The target is acylphosphatase from Alphaproteobacteria.
Target sequence: MPETAIHVYIEGRVQGVWFRGWTQKQAVKLGLSGWVRNLSDGRVEAVFAGEPAKVDTMLSLCRKGPPLARVDNITTSETDAPAGAGFETRPTT
Starting nanobody, with residues numbered straight along the chain: QVQLVESGGGLVQPGRSLRLSCAASGYSSIFFRMAWYRQAPGKQRELVASIFDNGLPEYADSVKGRFTISRDNGKNTVYLQMNSLKPEDTAVYYCNVGWHGYWGQGTQVTVSS

Modelled complex:
Amino acid sequence: MPETAIHVYIEGRVQGVWFRGWTQKQAVKLGLSGWVRNLSDGRVEAVFAGEPAKVDTMLSLCRKGPPLARVDNITTSETDAPAGAGFETRPTT
Amino acid sequence: QVQLVESGGGLVQPGRSLRLSCAASGYSSIFFRMAWYRQAPGKQRELVASIFDNGLPEYADSVKGRFTISRDNGKNTVYLQMNSLKPEDTAVYYCNVGWHGYWGQGTQVTVSS
Repeated sequence: MPETAIHVYIEGRVQGVWFRGWTQKQAVKLGLSGWVRNLSDGRVEAVFAGEPAKVDTMLSLCRKGPPLARVDNITTSETDAPAGAGFETRPTT
Repeated sequence: QVQLVESGGGLVQPGRSLRLSCAASGYSSIFFRMAWYRQAPGKQRELVASIFDNGLPEYADSVKGRFTISRDNGKNTVYLQMNSLKPEDTAVYYCNVGWHGYWGQGTQVTVSS
């Protein structure tokens, strides 16, 4: 099966609302690899890699986010799959 | 398993219209991105239009102003309204979901005098 990797920027009220932890939990449930982090400009950044339908599902989940989030925009682009297995939370940059 | 069923292709004269449909089944959520690609003989498959779950579309330059993509999230169905068809639009049109992961069988569109 072909794998896909999608890089995203997520904008809105997305920090301080448990977005990173929620993201990791959902990605693990879907069997995706990649990572999530906060950016100092207020955005959330992530890469989701794995089965195309599961990546697509993850992006749909991100449209809503965790209960306290308000997602205003998601910017997507295709990228290379990150090295390594699993899904990480990375430090804020 | 995700299954895509395209319909609406055919033979038409230049300047006429066609409407393509693609219904997705075997998936319980809405797709984040649904798209139409096309492939003419001897050419690479190219993006025609895509549409996100929030209704925001993107178009290839060659079809802007003539084609309109839309979707019905309740039916997991994507549409392509093709107006002012030109012979250059002749191709097999493919429905795509899941960022290149799932493709329909394709529907032939032929624009010819």
Every structure and every binding outcome below is computed, the outcomes being judged from predicted interfaces rather than measured.

Problem: Trial 1 takes the starting design as the baseline and makes three mutations: R33N in CDR1, N54W in CDR2 and H100Y in CDR3. How do they change affinity for the target?

Solution: They probably lower it, by a wide margin, so the baseline stays. In the baseline, Arg33 makes a backbone hydrogen bond to the target's Asp56, Asn54 only grazes Arg63, and His100 hydrogen-bonds to Glu78 and rests against it. The mutant gives no reliable placement, so its new contacts can't be read. One possible factor is the loss of Arg33's positive charge near acidic Asp56.

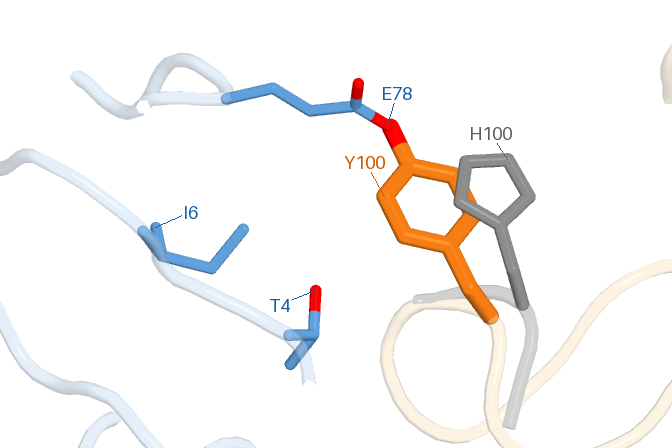
Close-up of H100Y near the target's Thr4, Ile6 and Glu78, with the old side chain gray, the new one orange and the target's residues blue. Dashes in these pictures mark polar contacts in a single prediction; the text counts only contacts that most of the models share.

Problem: Trial 2 tests F32W in CDR1, N54R in CDR2 and H100Y in CDR3 on the same baseline. Could you give your best estimate of whether they strengthen, weaken or preserve binding?

Solution: They weaken it greatly, by this estimate, and the baseline is kept. Phe32 is the binder's busiest residue: its backbone hydrogen-bonds to Asp56 while its ring lies against the target's Leu59, Arg63, Ile74 and Thr76. With Trp32 the model finds no dependable pose. Trp may simply be too large for the space Phe fills, though Arg54 also places a second positive charge near Arg63, and the trial can't separate the two.

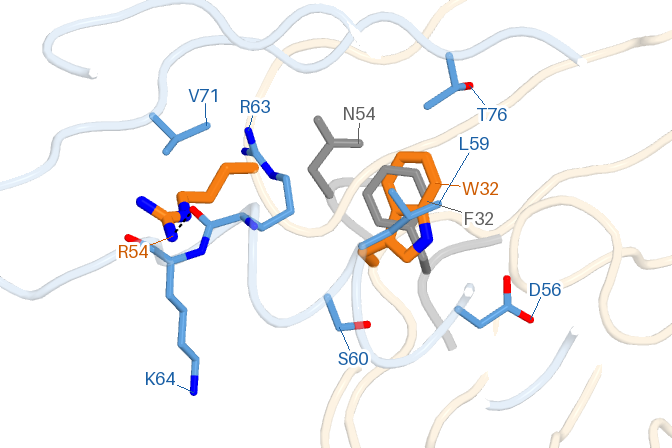
Close-up of F32W and N54R near the target's Asp56, Leu59, Arg63 and Thr76.

Problem: Trial 3 combines Y27E and F32H in CDR1 with N54Q in CDR2. Could these mutations weaken the interaction with the target?

Solution: Yes, they likely weaken it, and severely; nothing is carried forward. In the baseline, Tyr27 hydrogen-bonds to Thr57 and to the backbone of Ala53 and Thr57, while Phe32 covers Leu59 and Ile74. The mutant's pose is too uncertain to show what replaces these contacts. A likely contributor is His32, which is more polar than Phe and so less suited to greasy neighbors.

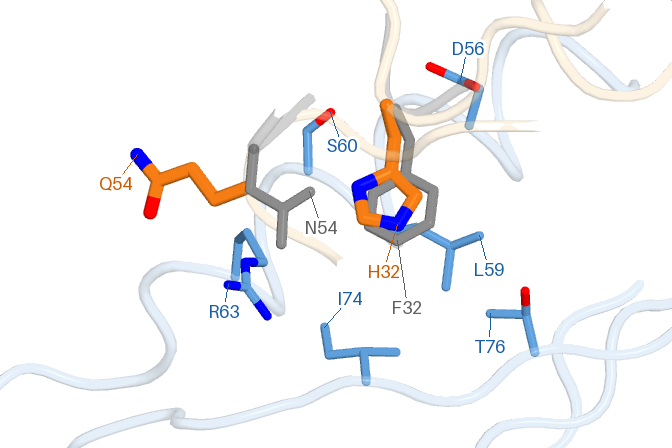
Close-up of F32H and N54Q near the target's Leu59, Arg63, Ile74 and Thr76.

Problem: Trial 4 makes F52Y in CDR2, with W99H and G101L in CDR3. How do they change affinity for the target?

Solution: They probably lower it by a large amount, so the baseline is unchanged. Trp99 starts out packed against the target's Ile6, Leu59 and Thr76; Phe52 touches Arg63 and Thr76 lightly, and Gly101 sits at the edge of Pro52. No trustworthy pose emerges for the mutant. Swapping a large, mostly apolar Trp for polar His beside Ile6 and Leu59 is a reasonable suspect.

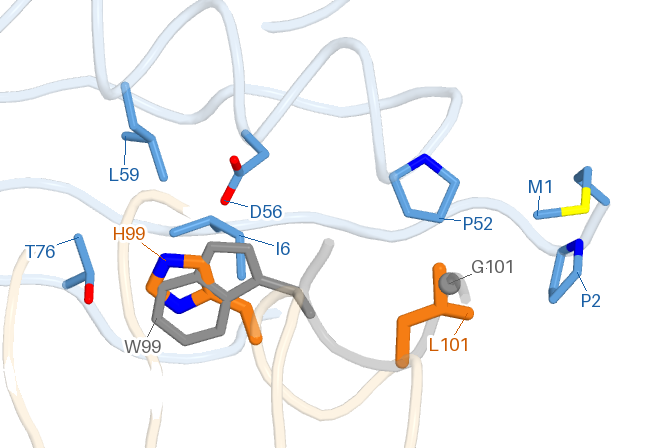
Close-up of W99H and G101L near the target's Ile6, Pro52, Leu59 and Thr76.

Problem: Trial 5 makes I30T in CDR1, with W99F and G101A in CDR3. Could you give your best estimate of whether they strengthen, weaken or preserve binding?

Solution: They strengthen it, by this estimate, and the triple mutant becomes the new baseline. Residue 30 goes from a glancing contact with Asp56 and Ser60 to a backbone hydrogen bond to Ser60. Phe99 keeps Ile6 and Leu59, trading Thr76 for Asp56. Ala101 now packs against Pro52 and Ala53, where a small apolar methyl plausibly suits the surface. The three mutations share the credit.

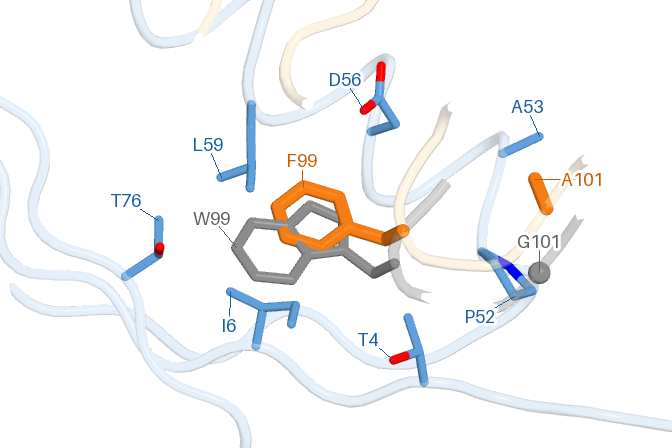
Close-up of W99F and G101A near the target's Ile6, Pro52, Ala53, Asp56 and Leu59.

Problem: Trial 6 makes F32Y in CDR1, with F99W and A101S in CDR3, on the new baseline. Could these mutations weaken the interaction with the target?

Solution: Yes, they likely weaken it a great deal, and the baseline holds. Yet contacts appear: Tyr32 hydrogen-bonds to Arg63, Ser101 to Thr4, and Tyr27 to the backbone of Ala53. Against that, residue 32 loses Ile74 and Thr76, Trp99 swaps Asp56 for Thr76, and Ser101 gives up Ala53. The contacts don't fully account for so large a drop, though a polar hydroxyl on residue 32 may sit poorly in a mainly apolar spot.

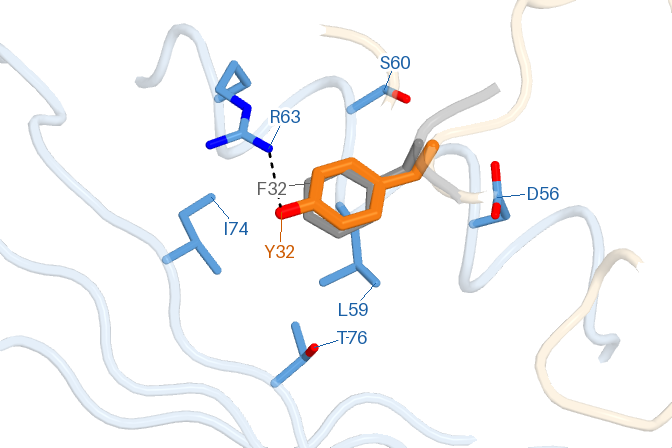
Close-up of F32Y near the target's Asp56, Leu59, Arg63, Ile74 and Thr76.

Problem: Trial 7 tests F31Y in CDR1, N54P in CDR2 and G98T in CDR3. How do they change affinity for the target?

Solution: They probably lower it sharply, so they are dropped. Pro54 reaches Asn73 and Ile74 as well as Arg63, and Thr98 packs against Pro52, while Tyr31 stays peripheral, as Phe31 was. Elsewhere, Tyr27 loses its hydrogen bond to Thr57, and Phe32 loses its packing on Asp56 and Arg63. Perhaps the bulk added at Gly98 disturbs its neighbors.

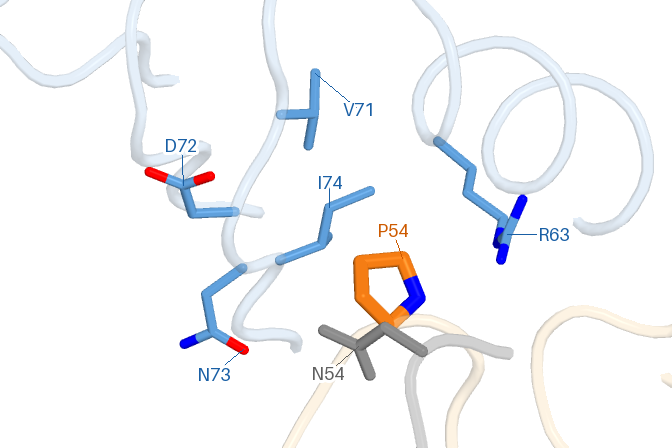
Close-up of N54P near the target's Arg63, Asn73 and Ile74, with the old binder laid onto the new pose.

Problem: Trial 8 makes F31Y in CDR1, N54D in CDR2 and G98V in CDR3. Could you give your best estimate of whether they strengthen, weaken or preserve binding?

Solution: They weaken it substantially, by this estimate, and the baseline remains. Asp54 does form a salt bridge with the target's Arg63, as opposite charges should, and Tyr27 gains a hydrogen bond to Asp56. But Arg33 loses its backbone hydrogen bond to Asp56, Phe32 its packing there, and Tyr27 its bond to Thr57. Val98, now pressed against Pro52 and Asp56, may be crowding the loop.

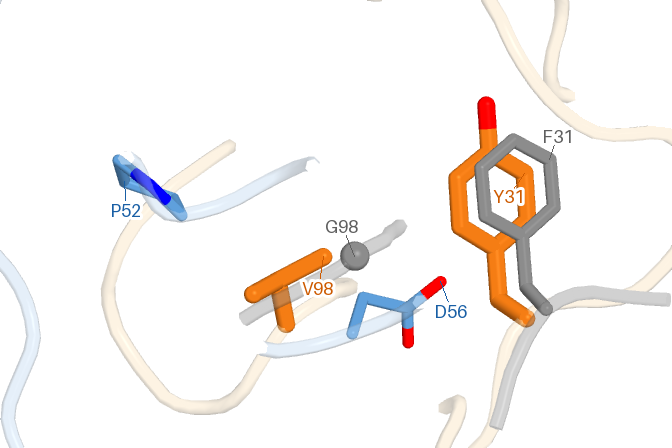
Close-up of G98V and F31Y near the target's Pro52 and Asp56.

Problem: Trial 9 combines R33I in CDR1, F52Y in CDR2 and G98V in CDR3. Could these mutations weaken the interaction with the target?

Solution: Yes, they likely weaken it, again heavily, and the baseline is kept. Before the change, Arg33's backbone bonds to Asp56, while Phe52 and Gly98 make only light contacts, the first with Arg63 and Thr76, the second with Pro52, Ala53 and Asp56. Afterward the predicted placement is unreliable. Ile33, like Asn33 earlier, removes a positive charge close to Asp56, which may matter.

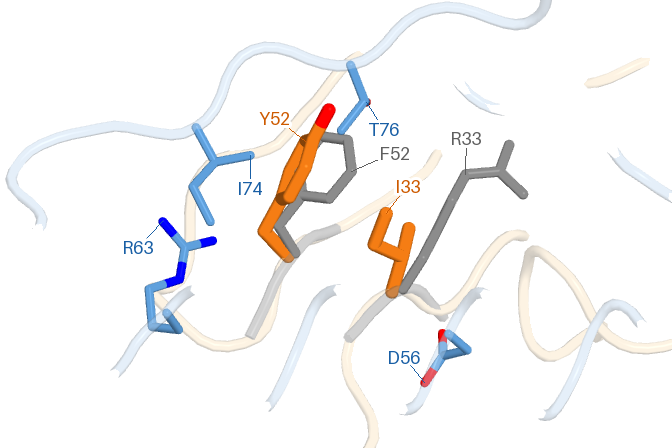
Close-up of F52Y and R33I near the target's Asp56, Arg63, Ile74 and Thr76, with the variant laid onto the earlier design's pose.

Problem: Trial 10 makes L56N and E58N in CDR2 and H100G in CDR3. How do they change affinity for the target?

Solution: They probably leave it about the same, so the baseline is not replaced. Residues 56 and 58 have no lasting contact with the target before or after. His100 does, through a hydrogen bond to Glu78, and Gly100 has no side chain to keep it. That the prediction hardly moves suggests this bond contributes little.

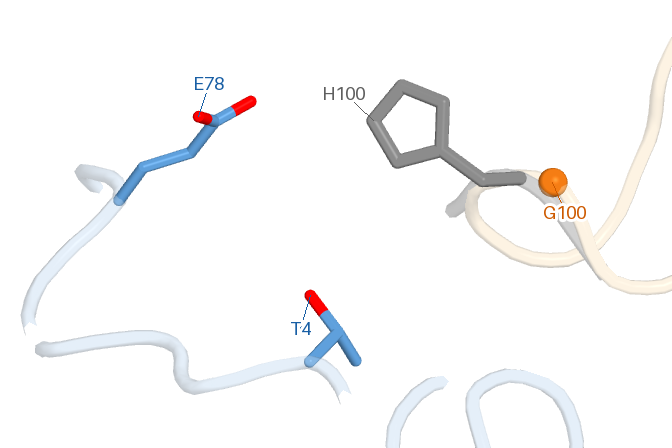
Close-up of H100G near the target's Thr4 and Glu78.

Problem: Trial 11 tests N54W in CDR2, with H100Y and Y102W in CDR3. Could you give your best estimate of whether they strengthen, weaken or preserve binding?

Solution: They weaken it markedly, by this estimate, and the baseline stands. Locally nothing looks lost: Trp54 covers Arg63, Asn73 and Ile74, Tyr100 keeps the bond to Glu78 and packs there too, and Trp102 still meets Ala53. The cost shows nearby, where Asp53 loses its salt bridge with Arg63 and Phe32 its packing on the same residue. Bulky Trp54 may be displacing them.

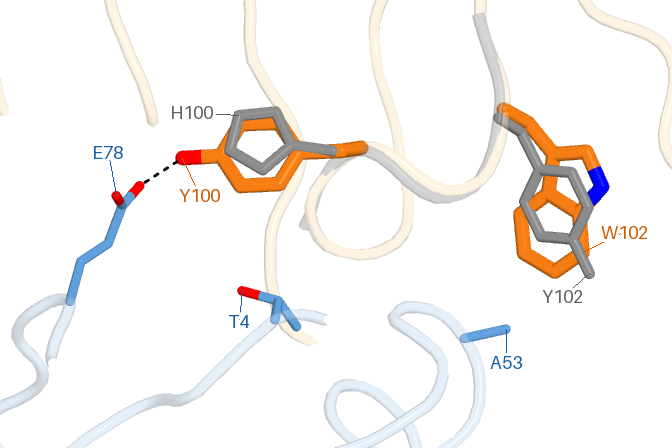
Close-up of H100Y and Y102W near the target's Thr4, Ala53 and Glu78.

Problem: Trial 12 makes Y27L and F32I in CDR1 and G98N in CDR3. Could these mutations weaken the interaction with the target?

Solution: Yes, they likely weaken it by a large margin; the baseline is unchanged. Tyr27 had been hydrogen-bonding to Thr57, which Leu cannot do through its side chain. Phe32 had been covering Asp56, Leu59, Arg63, Ile74 and Thr76. The mutant settles into no dependable pose. Ile32 is apolar but has no aromatic ring, so greasiness alone may not be enough here.

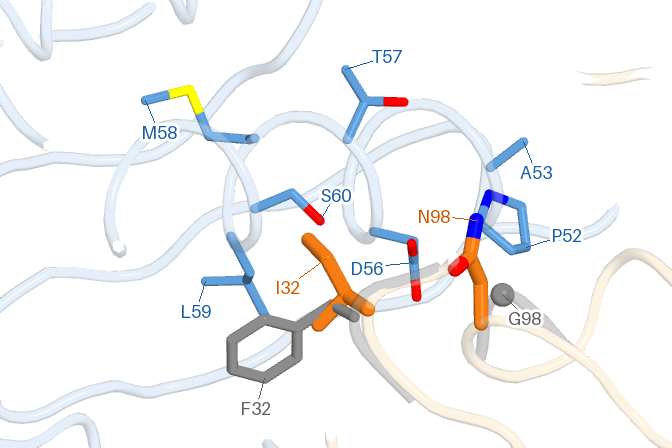
Close-up of F32I and G98N near the target's Pro52, Ala53, Asp56 and Leu59, with the variant laid onto the earlier design's pose.

Problem: Trial 13 makes F52T and E58N in CDR2 and H100G in CDR3. How do they change affinity for the target?

Solution: They probably raise it, and this variant becomes the baseline. Thr52 retains only a light touch on Arg63, Asn58 stays clear of the target, and Gly100 exchanges the Glu78 bond for slight contact with Pro52. Meanwhile Asn54 gains a hydrogen bond to Arg63, though Phe32 no longer packs there. E58N and H100G were also in trial 10, which came out level, so F52T may be what helps; the absence of L56N leaves this unproven.

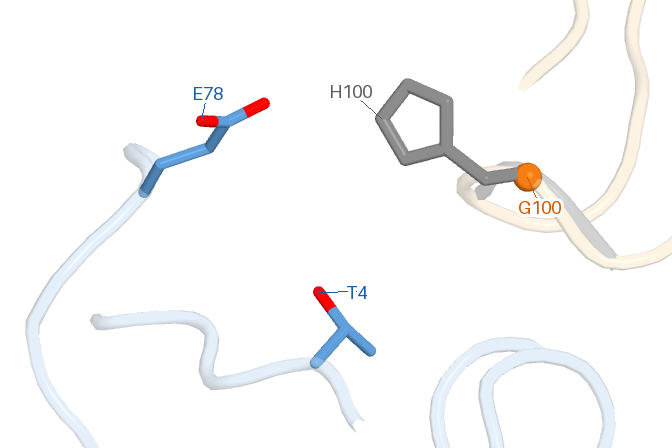
Close-up of H100G near the target's Thr4 and Glu78.

Problem: Trial 14 makes T30I in CDR1, with G100H and A101G in CDR3, restoring the starting residue at each position. Could you give your best estimate of whether they strengthen, weaken or preserve binding?

Solution: They weaken it considerably, by this estimate, so the baseline keeps Thr30, Gly100 and Ala101. The backbone hydrogen bond from residue 30 to Ser60 disappears, and Gly101 merely brushes Pro52. His100 recovers its bond to Glu78, but that does not compensate. Losing Ala101's small apolar contact with Pro52 and Ala53 probably contributes.

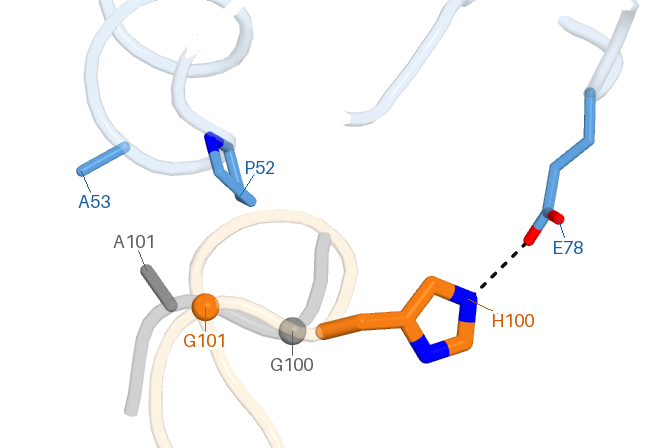
Close-up of A101G and G100H near the target's Pro52, Ala53 and Glu78.

Problem: Trial 15 combines F31Q and F32W in CDR1 with D53N in CDR2. Could these mutations weaken the interaction with the target?

Solution: Yes, they likely weaken it, with a large predicted loss, and the baseline is retained. There, Phe31 packs on Asp56, Phe32 on Leu59, Ile74 and Thr76, and Asp53 forms a salt bridge with Arg63. The mutant's pose is too unsure to interpret. Neutral Asn53 cannot form that salt bridge, which is one plausible cause among three.

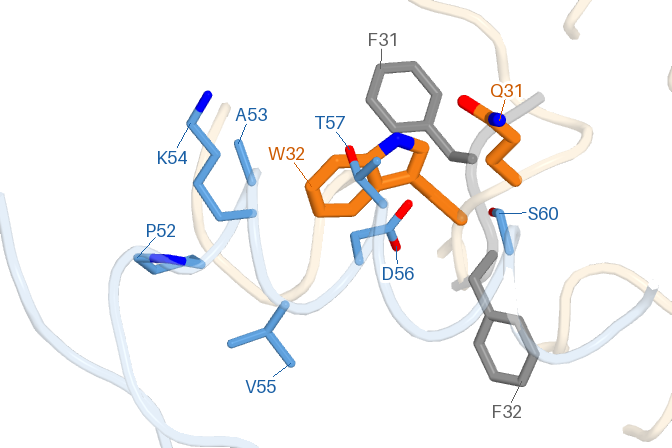
Close-up of F32W and F31Q near the target's Ala53, Asp56, Thr57 and Ser60, with the variant laid onto the earlier design's pose.

Problem: Trial 16 makes F31V in CDR1, with G98A and F99I in CDR3. How do they change affinity for the target?

Solution: They probably lower it strongly, and the baseline remains. Val31 barely reaches Asp56, and Ile99 holds Ile6 and Asp56 but lets go of Leu59. Ala98 packs on Asp56 and Phe32 gains Ser60, without making up the difference. Replacing two aromatic rings with smaller aliphatic groups plausibly leaves less surface covered.

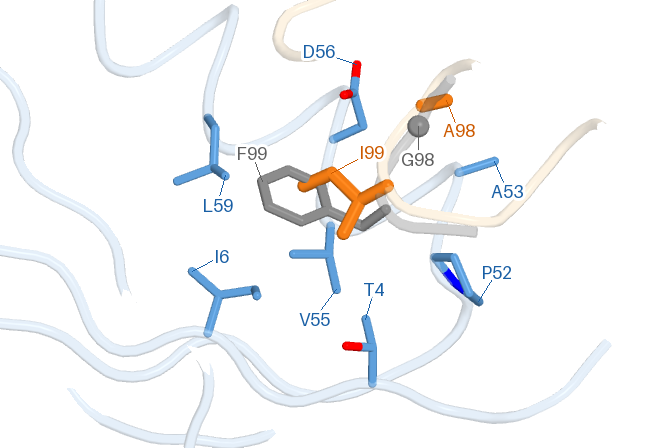
Close-up of F99I and G98A near the target's Ile6, Pro52, Asp56 and Leu59.

Problem: Trial 17 makes F32Y in CDR1, with G98Q and Y102I in CDR3. Could you give your best estimate of whether they strengthen, weaken or preserve binding?

Solution: They weaken it, by this estimate, clearly but less drastically than many earlier sets; the baseline stays. Tyr32 keeps its backbone bond to Asp56 and its packing on Leu59 and Thr76, adds Asp56 and Ser60, and loses Ile74. Gln98 packs on Ala53 and Asp56, Ile102 drops a faint contact with Ala53, and Ala101 comes away from Pro52. Long Gln98 may be pushing the loop out of place.

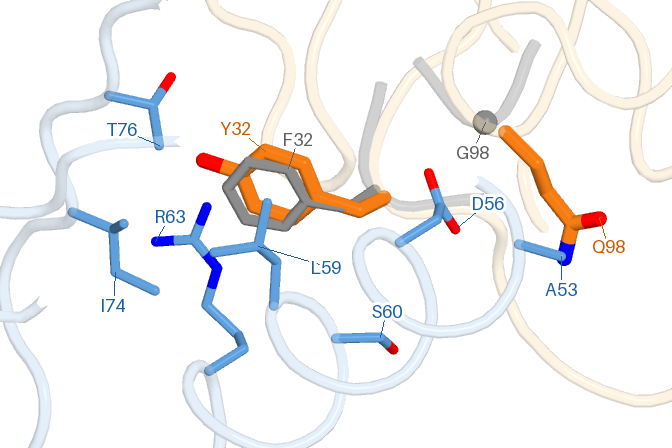
Close-up of F32Y and G98Q near the target's Ala53, Asp56, Leu59 and Ile74.

Problem: Trial 18 tests F32I in CDR1, with G100Y and A101W in CDR3. Could these mutations weaken the interaction with the target?

Solution: Yes, they likely weaken it profoundly, and the baseline is kept. Phe32 and Ala101 both carry contacts there, Ala101 with Pro52 and Ala53, while Gly100 lies just within reach of Pro52. The model offers no firm pose for the mutant. Trp is far larger than Ala, so position 101 may have no room for it.

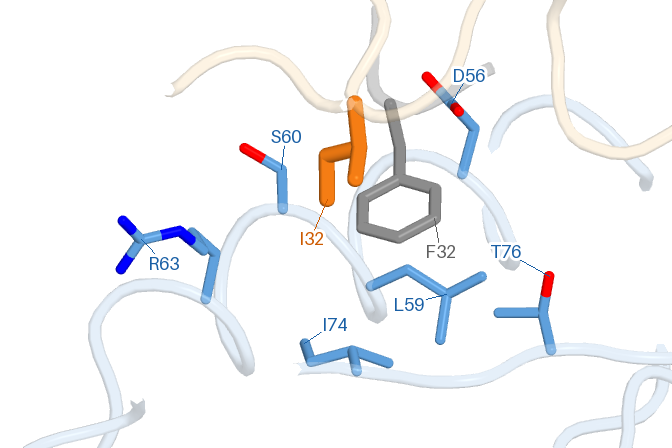
Close-up of F32I near the target's Asp56, Leu59, Ile74 and Thr76.

Problem: Trial 19 makes F31G and F32M in CDR1 and F99V in CDR3. How do they change affinity for the target?

Solution: They probably lower it very substantially, so the baseline survives. Its three Phe residues together cover Ile6, Asp56, Leu59, Ile74 and Thr76. Without them the predicted pose is no longer reliable. Removing three aromatic rings at once presumably strips away much of the apolar contact, though the trial cannot rank them.

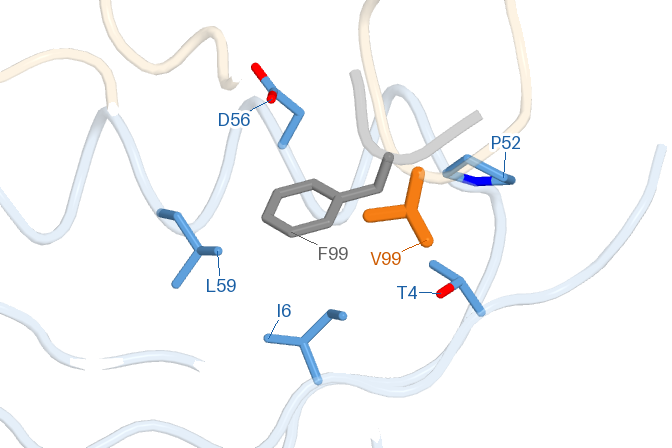
Close-up of F99V near the target's Ile6, Pro52, Asp56 and Leu59, with the variant laid onto the earlier design's pose.

The best design overall is the one from trial 13, which carries I30T, F52T, E58N, W99F, H100G and G101A and is predicted to bind far better than the start.
Best design: QVQLVESGGGLVQPGRSLRLSCAASGYSSTFFRMAWYRQAPGKQRELVASITDNGLPNYADSVKGRFTISRDNGKNTVYLQMNSLKPEDTAVYYCNVGFGAYWGQGTQVTVSS

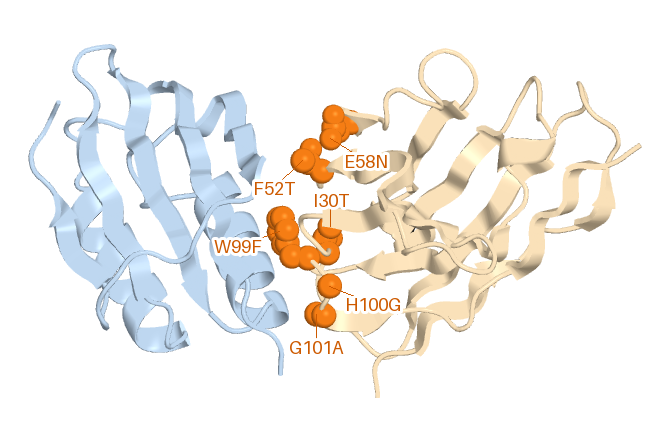
The whole final complex, with the target pale blue, the binder pale orange and the side chains that differ from the start shown as orange spheres.

What does this target want from a binder? The predictions favor an aromatic, apolar core. Phe32 is central, set against Leu59, Ile74 and Thr76; Trp, His, Tyr, Ile and Met all come out worse there, though always alongside other mutations. Phe also looks best at 31, by Asp56, and at 99, by Ile6 and Leu59. Trp99 served the weaker starting design, while His, Ile and Val at 99 appear only in losing sets.

Around that core, small residues are favored. Ala101 suits Pro52 and Ala53, and Gly, Ser, Leu and Trp do not improve on it in the sets tried. Gly98 is best left alone, since every set that enlarges it loses. Gly100 is acceptable, and a bond to Glu78 seems to be worth little.

Polar contacts belong at the edge. Asp53 pairs with the target's Arg63, and Asn54 adds a hydrogen bond to it; no substitute at 54 helps, not even Asp with its own salt bridge. Arg33 is worth keeping near Asp56, and Thr30 goes with a backbone bond to Ser60. Thr52 looks better than Phe or Tyr, with less certainty. What to avoid is bulk at 98 and 101, polar or merely aliphatic replacements for the three Phe residues, and any new contact gained at the expense of those already in place. Because mutations were always made in threes, these are leanings rather than proofs.